Designing a minibinder against a cobalamin adenosyltransferase

A phenylalanine on a loop of the target sits surrounded by binder side chains in the starting model. The target is cob(I)alamin adenosyltransferase/cobinamide ATP-dependent adenosyltransferase from Oscillospiraceae, possibly one domain of it, and the binder has 75 residues. All structures and binding effects described here are computed, and none is measured.

Target: MEKAKVHIYCGDGKGKTTAAIGLSVRSCGRGWPVVLSQFLKGSTSGELNVLRTLPDYHYIPAPTTTCKFIFQMTEQEKADYGRQVRRHFADTVEAVEKYHAKLLVLDEVLDAVAMGMLSDEELADFLRNRPADLEVVMTGRAPTPCTDPLADYITRMQKVRHPFDKGLNARQGVEF

Starting binder: GSEAEIARILEEQYPEVVLQAPNFDFSRPEVVKNLEELVRQLLAKNPELAREYPRDFAALADFVRRYLEARAASQ

Co-folded model of the target and the binder:
Amino acid sequence: MEKAKVHIYCGDGKGKTTAAIGLSVRSCGRGWPVVLSQFLKGSTSGELNVLRTLPDYHYIPAPTTTCKFIFQMTEQEKADYGRQVRRHFADTVEAVEKYHAKLLVLDEVLDAVAMGMLSDEELADFLRNRPADLEVVMTGRAPTPCTDPLADYITRMQKVRHPFDKGLNARQGVEF
Amino acid sequence: GSEAEIARILEEQYPEVVLQAPNFDFSRPEVVKNLEELVRQLLAKNPELAREYPRDFAALADFVRRYLEARAASQ
Repeated sequence: MEKAKVHIYCGDGKGKTTAAIGLSVRSCGRGWPVVLSQFLKGSTSGELNVLRTLPDYHYIPAPTTTCKFIFQMTEQEKADYGRQVRRHFADTVEAVEKYHAKLLVLDEVLDAVAMGMLSDEELADFLRNRPADLEVVMTGRAPTPCTDPLADYITRMQKVRHPFDKGLNARQGVEF
Repeated sequence: GSEAEIARILEEQYPEVVLQAPNFDFSRPEVVKNLEELVRQLLAKNPELAREYPRDFAALADFVRRYLEARAASQ
């Protein structure tokens, strides 16, 4: 009856992925099948060690990528990178069907779109045509033009203060 | 400070690099080599920075690496 909702967690502040994963644990705790798909390499952060033990929680790590920054790639290398990202998205959609997911987290997907590695309109088409009981969370720096109007929740994490500005590097257990 | 200016330049001139940062393992030599190329381009495009970092390319490269790692970890 009631269609599930679309969430965007965005902004330049810390917490986007953490918030999405927190929601996924809440959903998992209610017996929901969960798919977590990361589009850029999210690293081997500590929460994954716990998430892998959760029932009906399905993690799909980011695809293998080149050692080159995008501006250093040839046109062919960019095309290959884009094909890997689009295949990863297709695999994610297949996992949603396979596991009858009720929550899908597309972590860093908005950034994959902003880099030109995934089509904004294809992502929006997926959202429009998704199963009616599938809740979706997307993260990234900013909403995209095609996904912004489809979001029911948009939460912007705005950096106010960060200890990196005073010389602190990323710390195990907190940042990863 | 000069570090704040470098970070601003990265965000303005290399937004895709900042977005892509989670995709890299900066312990790999190939990634470090490509990071050094980025830093050389950044200096070429921003000659005012050369006055501040004229003889300390390594410090600039180290700052850029640390900035990108912090962006990657702030998800």

That phenylalanine is the target's Phe69. Binder helices 2 and 3 gather around it and the neighbouring Phe71. Helix 2 also reaches the target's Asp111, Met115 and Arg141, while helix 5 lies against its Phe164. Each variant is built on the best design so far and compared with it.

1. What happens with P22S/F24W/E30H, in helix 2, the following loop and helix 3? Predicted affinity decreases. Ser22 keeps proline's contacts with the target's Leu40 and Lys41 and adds hydrogen bonds to Gly42 and Glu108. Trp24 and His30 touch the same target residues as their predecessors, but binder Gln20 loses its hydrogen bond to the backbone of the target's Lys68. New hydrogen bonds do not guarantee a gain, and no single swap can be blamed here.

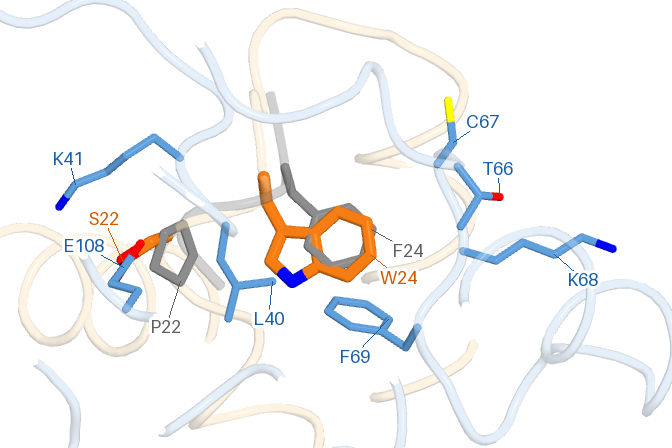
P22S and F24W near the target's Leu40, Lys41, Phe69 and Glu108, with old side chains gray, new ones orange and target residues blue. Dashes in these pictures mark polar contacts in a single prediction; the text follows the consensus of the predictions, so the two can differ.

2. How does P22Y/Q75N, in helix 2 and at the C-terminus, fare? It ranks worse. Tyr22 gains a backbone hydrogen bond to the target's Gly42 but leaves Lys41. Asn75 extends the tail's backbone bonding along the target's Gly15 to Thr18 and also bonds to Lys16 and Glu108. These contacts do not explain the decline, though both replacements of Pro22 may sacrifice useful rigidity.

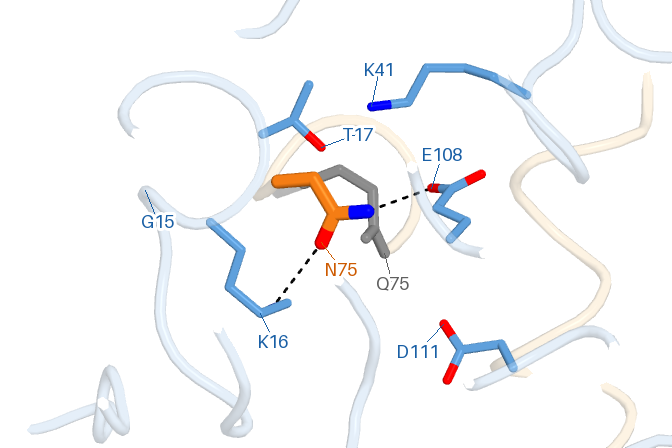
Q75N beside the target's Gly15, Lys16, Thr17 and Glu108.

3. What does L19R/N34H do in helices 2 and 3? The pair is predicted to be harmful. Binder Leu19 rests against the target's Asp111, Met115 and Arg141. Arginine there forms a salt bridge with Asp111, but also brings its positive charge close to Arg141, which may offset the attraction. His34 meanwhile gives up asparagine's hydrogen bond to the backbone of the target's Cys67.

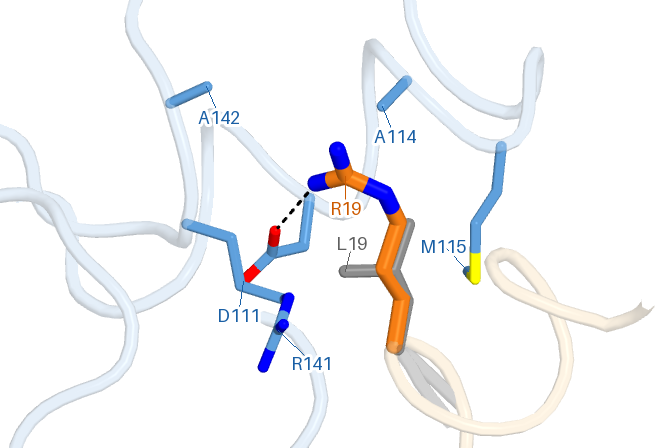
L19R among the target's Asp111, Ala114, Met115 and Arg141.

4. How do the loop swaps Y14E/F24Y compare? Predicted affinity is lower. Binder Tyr14 lies against the target's Phe71, which glutamate scarcely reaches. Tyr24 keeps phenylalanine's contact with the target's Phe69 but loses Cys67 and Lys68. Both swaps uncover part of the same target loop, a plausible cost because burying nonpolar surface generally favors association.

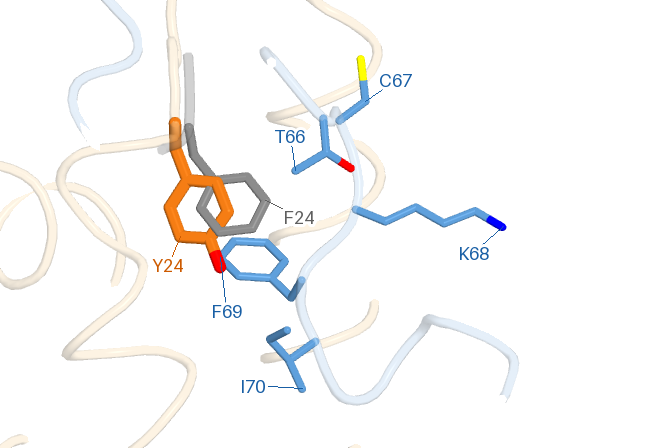
F24Y beside the target's Cys67, Lys68 and Phe69.

5. What follows from E11D/L19P in helices 1 and 2? Predicted affinity decreases sharply, and the model cannot place the binder reliably. In the parent, binder Glu11 forms a salt bridge with the target's Arg141, and Leu19 touches the same arginine. Aspartate keeps the charge with less reach, while proline removes leucine's bulk and may distort the helix. Either could be responsible.

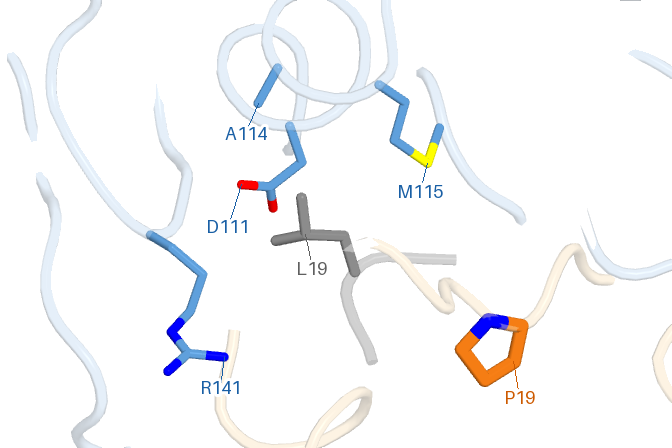
L19P laid onto the earlier design's pose, near the target's Asp111, Met115 and Arg141.

6. Where does F24E/E37D, in the loop and helix 3, leave the design? It is expected to be a weaker binder. Glu24 only grazes the target's Thr65 to Cys67 and abandons Phe69, and binder Pro22 loses contact with the target's Leu40 and Glu108. Position 37 just brushes the target's Gln72 before and after. Trading an aromatic ring for a charge beside Phe69 is the likelier cause.

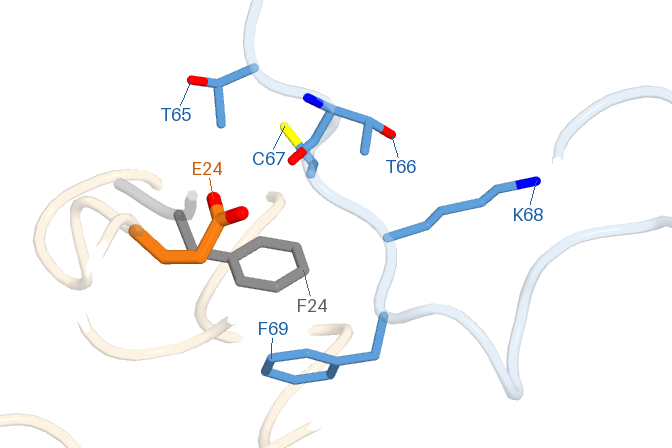
F24E near the target's Thr65, Thr66, Cys67 and Phe69.

7. What is the effect of L35P/L38V/F63W in helices 3 and 5? The variant ranks far worse and has no trustworthy bound arrangement. In the parent, both leucines touch the target's Phe69, Leu38 also meets Phe71, and Phe63 lies against the target's Phe164. Proline may break helix 3, valine shortens a hydrophobic contact, and tryptophan needs more room. Their effects cannot be separated.

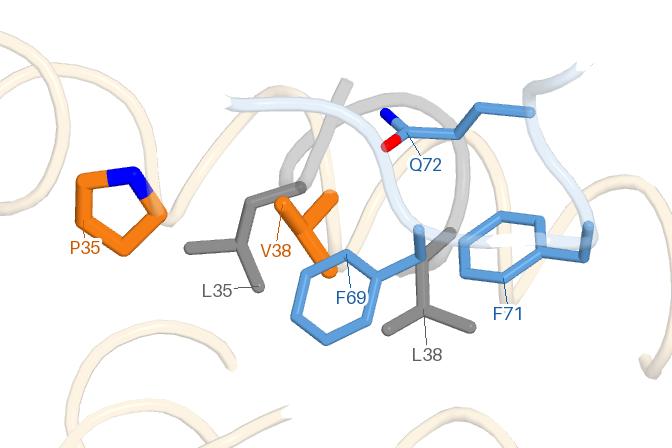
L35P and L38V near the target's Phe69, Phe71 and Gln72.

8. How does E30Y/A73K, in helices 3 and 5, turn out? Predicted affinity decreases. Tyr30 touches the target's Cys67 just as glutamate does, so the ring finds no new partner. Binder Ala73 rests on the target's Glu175, where lysine might seem a natural match. Yet Lys73 lies against Ala170 and Phe176 and forms no salt bridge, a reminder that a nearby opposite charge need not pair up.

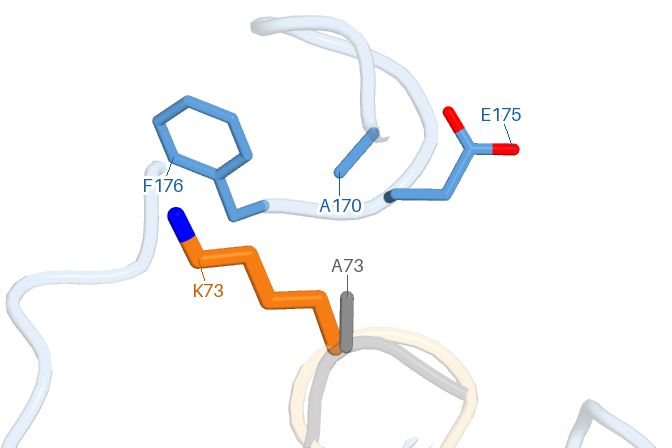
A73K near the target's Ala170, Glu175 and Phe176.

9. What comes of V17E/N23Q/Q75V, in helix 2 and at the C-terminus? Predicted affinity increases, and this becomes the best design so far. Glu17 keeps valine's contacts with the target's Phe69 and Phe71 and adds a hydrogen bond to the Phe71 backbone. Gln23 retains the target's Leu40 and Tyr81 as partners, though not Thr65 in this model. Val75 keeps the tail's backbone bonds, extends them to the target's Gly15, and nestles against Thr17 and Lys41. Adding contacts while keeping the aromatic rings covered may explain the gain, but the three swaps share the credit.

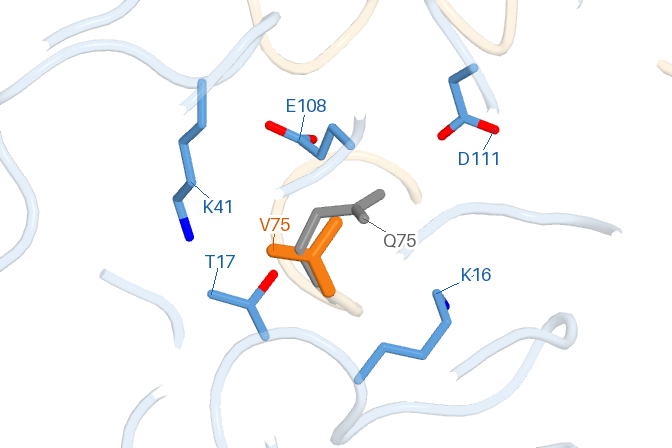
Q75V beside the target's Lys16, Thr17 and Lys41.

10. How does Q20K/F24W/V75T, in helix 2, the loop and the tail, perform? Predicted affinity is much lower, with no dependable placement of the binder. In the parent, binder Gln20 hydrogen-bonds to the backbone of the target's Lys68 and Ile70. Its amide can both donate and accept such bonds, whereas lysine's charged tip only donates. Trp24 also adds bulk beside the target's Phe69, and Thr75 makes the tail more polar, so the cause remains uncertain.

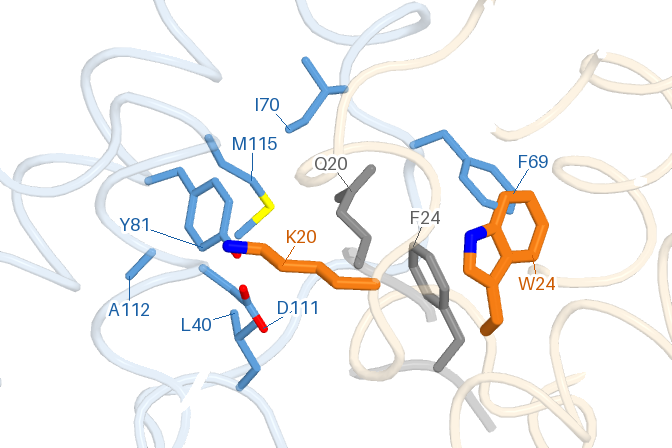
Q20K and F24W laid onto the earlier design's pose, near the target's Phe69, Ile70, Tyr81 and Met115.

11. What about E17V/L19E/E37H in helices 2 and 3? The set is predicted to be very harmful, and no reliable complex emerges. Val17 cannot make glutamate's side-chain bond to the target's Phe71 backbone, and His37 replaces a glutamate that here bonds to the target's Gln72. Glu19 would put a negative charge beside the target's Asp111. Since the starting design binds in the model with Val17, suspicion falls more on the other swaps, particularly the loss of Leu19.

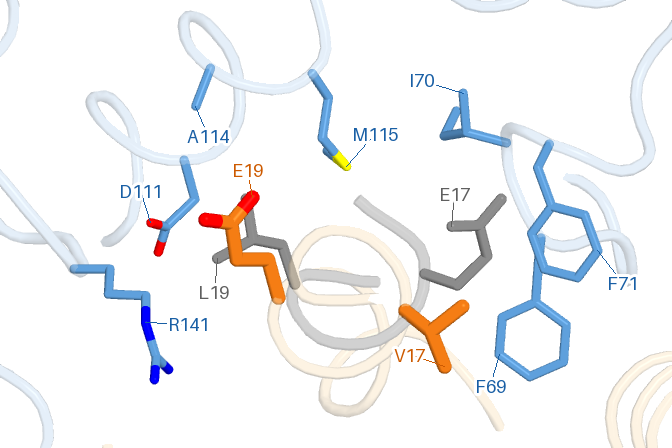
L19E and E17V near the target's Phe69, Phe71, Asp111 and Arg141.

12. How does the design respond to E11R/F24L, in helix 1 and the loop after helix 2? It is expected to be a far weaker binder, and its position on the target becomes uncertain. Arg11 would replace the salt bridge to the target's Arg141 with a meeting of like charges. Leu24 stays hydrophobic but lacks the flat ring that lies against the target's Cys67, Lys68 and Phe69.

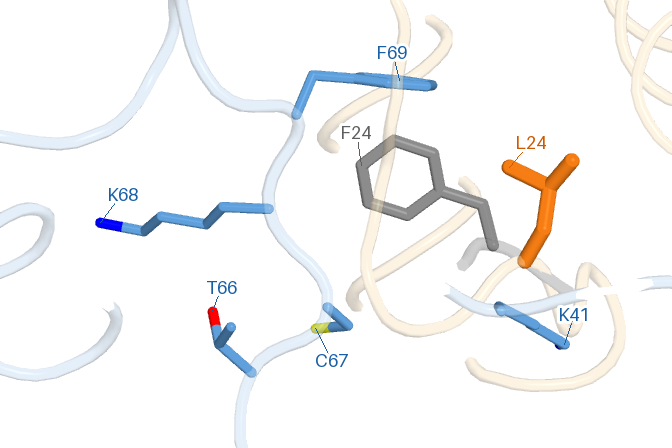
F24L beside the target's Cys67, Lys68 and Phe69.

13. What does Q20H/F24L do, in helix 2 and the same loop? It ranks worse. His20 keeps the bond to the target's Lys68 backbone, loses the one to Ile70, and bonds to Tyr81, which binder Gln23 releases. Leu24 touches the target's Thr66, Cys67 and Phe69 but not Lys68. Because F24L still allows a modelled complex here, E11R probably contributes to the larger drop in the previous variant.

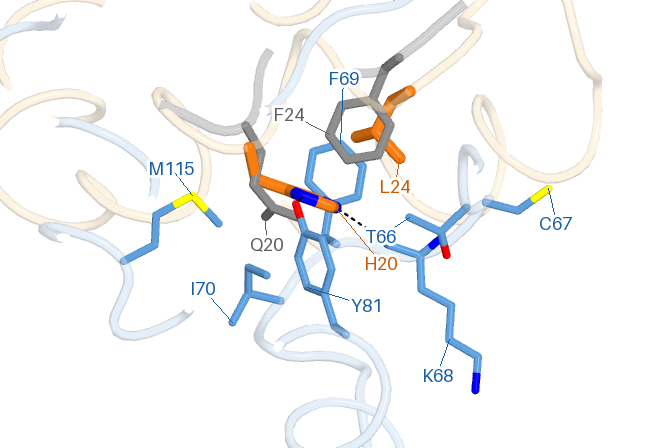
Q20H and F24L near the target's Lys68, Phe69, Ile70 and Tyr81.

14. What results from E16R/D56N, in helix 2 and a later loop? Predicted affinity is higher, and both swaps carry forward in the best design so far. Arg16 lies against the target's Ile70 and Met115, as glutamate does, and position 56 has no lasting target contact in either form. The contacts therefore do not explain the gain. Arginine's longer chain or the binder's reduced negative charge might help, but neither swap is tested alone.

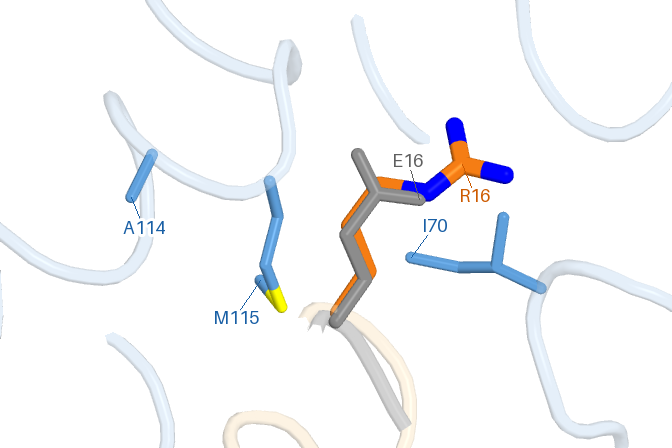
E16R beside the target's Ile70, Ala114 and Met115.

15. How does R28F/Q41M/L68N, in a loop and helices 3 and 5, fare? Predicted affinity falls steeply, and the model finds no convincing way to seat the binder. In the parent, binder Arg28 only skims the target's Cys67, Gln41 touches Phe71, and Leu68 touches Phe69. Putting polar asparagine against that ring is a plausible cause, though the other swaps may contribute.

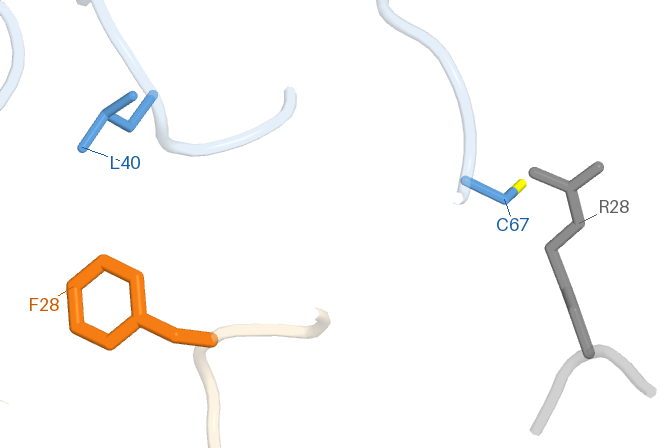
R28F laid onto the earlier design's pose, near the target's Leu40 and Cys67.

The best design overall is variant 14, carrying E16R/V17E/N23Q/D56N/Q75V. It ranks far better than the start, and its interface is predicted with confidence.

Final binder: GSEAEIARILEEQYPREVLQAPQFDFSRPEVVKNLEELVRQLLAKNPELAREYPRNFAALADFVRRYLEARAASV

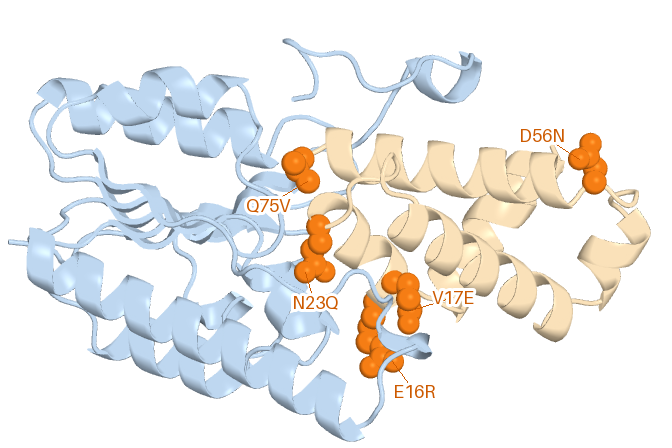
The whole final complex, with the target pale blue, the binder pale orange and side chains that differ from the start as orange spheres.

So what does this target want? The predictions favor hydrophobic cover for its Phe69 and Phe71, supplied by binder Tyr14, Phe24, Leu35, Leu38 and Leu68. They also favor polar side chains that reach that loop's backbone, as binder Glu17, Gln20 and Asn34 do. Beside the target's Asp111, Met115 and Arg141, the preferred arrangement is an uncharged leucine at binder position 19 and a long acidic side chain at 11.

At the edges, the favored design has Arg16 against the target's Ile70 and Met115, Pro22 and Gln23 against its Leu40, and Val75 with its backbone bonded to the target's Lys16 and Thr17. Binder Phe63 and Tyr67 cover the target's Phe164, although their importance is not tested separately.

The predictions argue against charge at binder position 19, positive charge facing the target's Arg141, new prolines in the contacting helices, and replacing binder Phe24 or Gln20. Because every variant combines swaps, these preferences are inferences, strongest where several variants agree.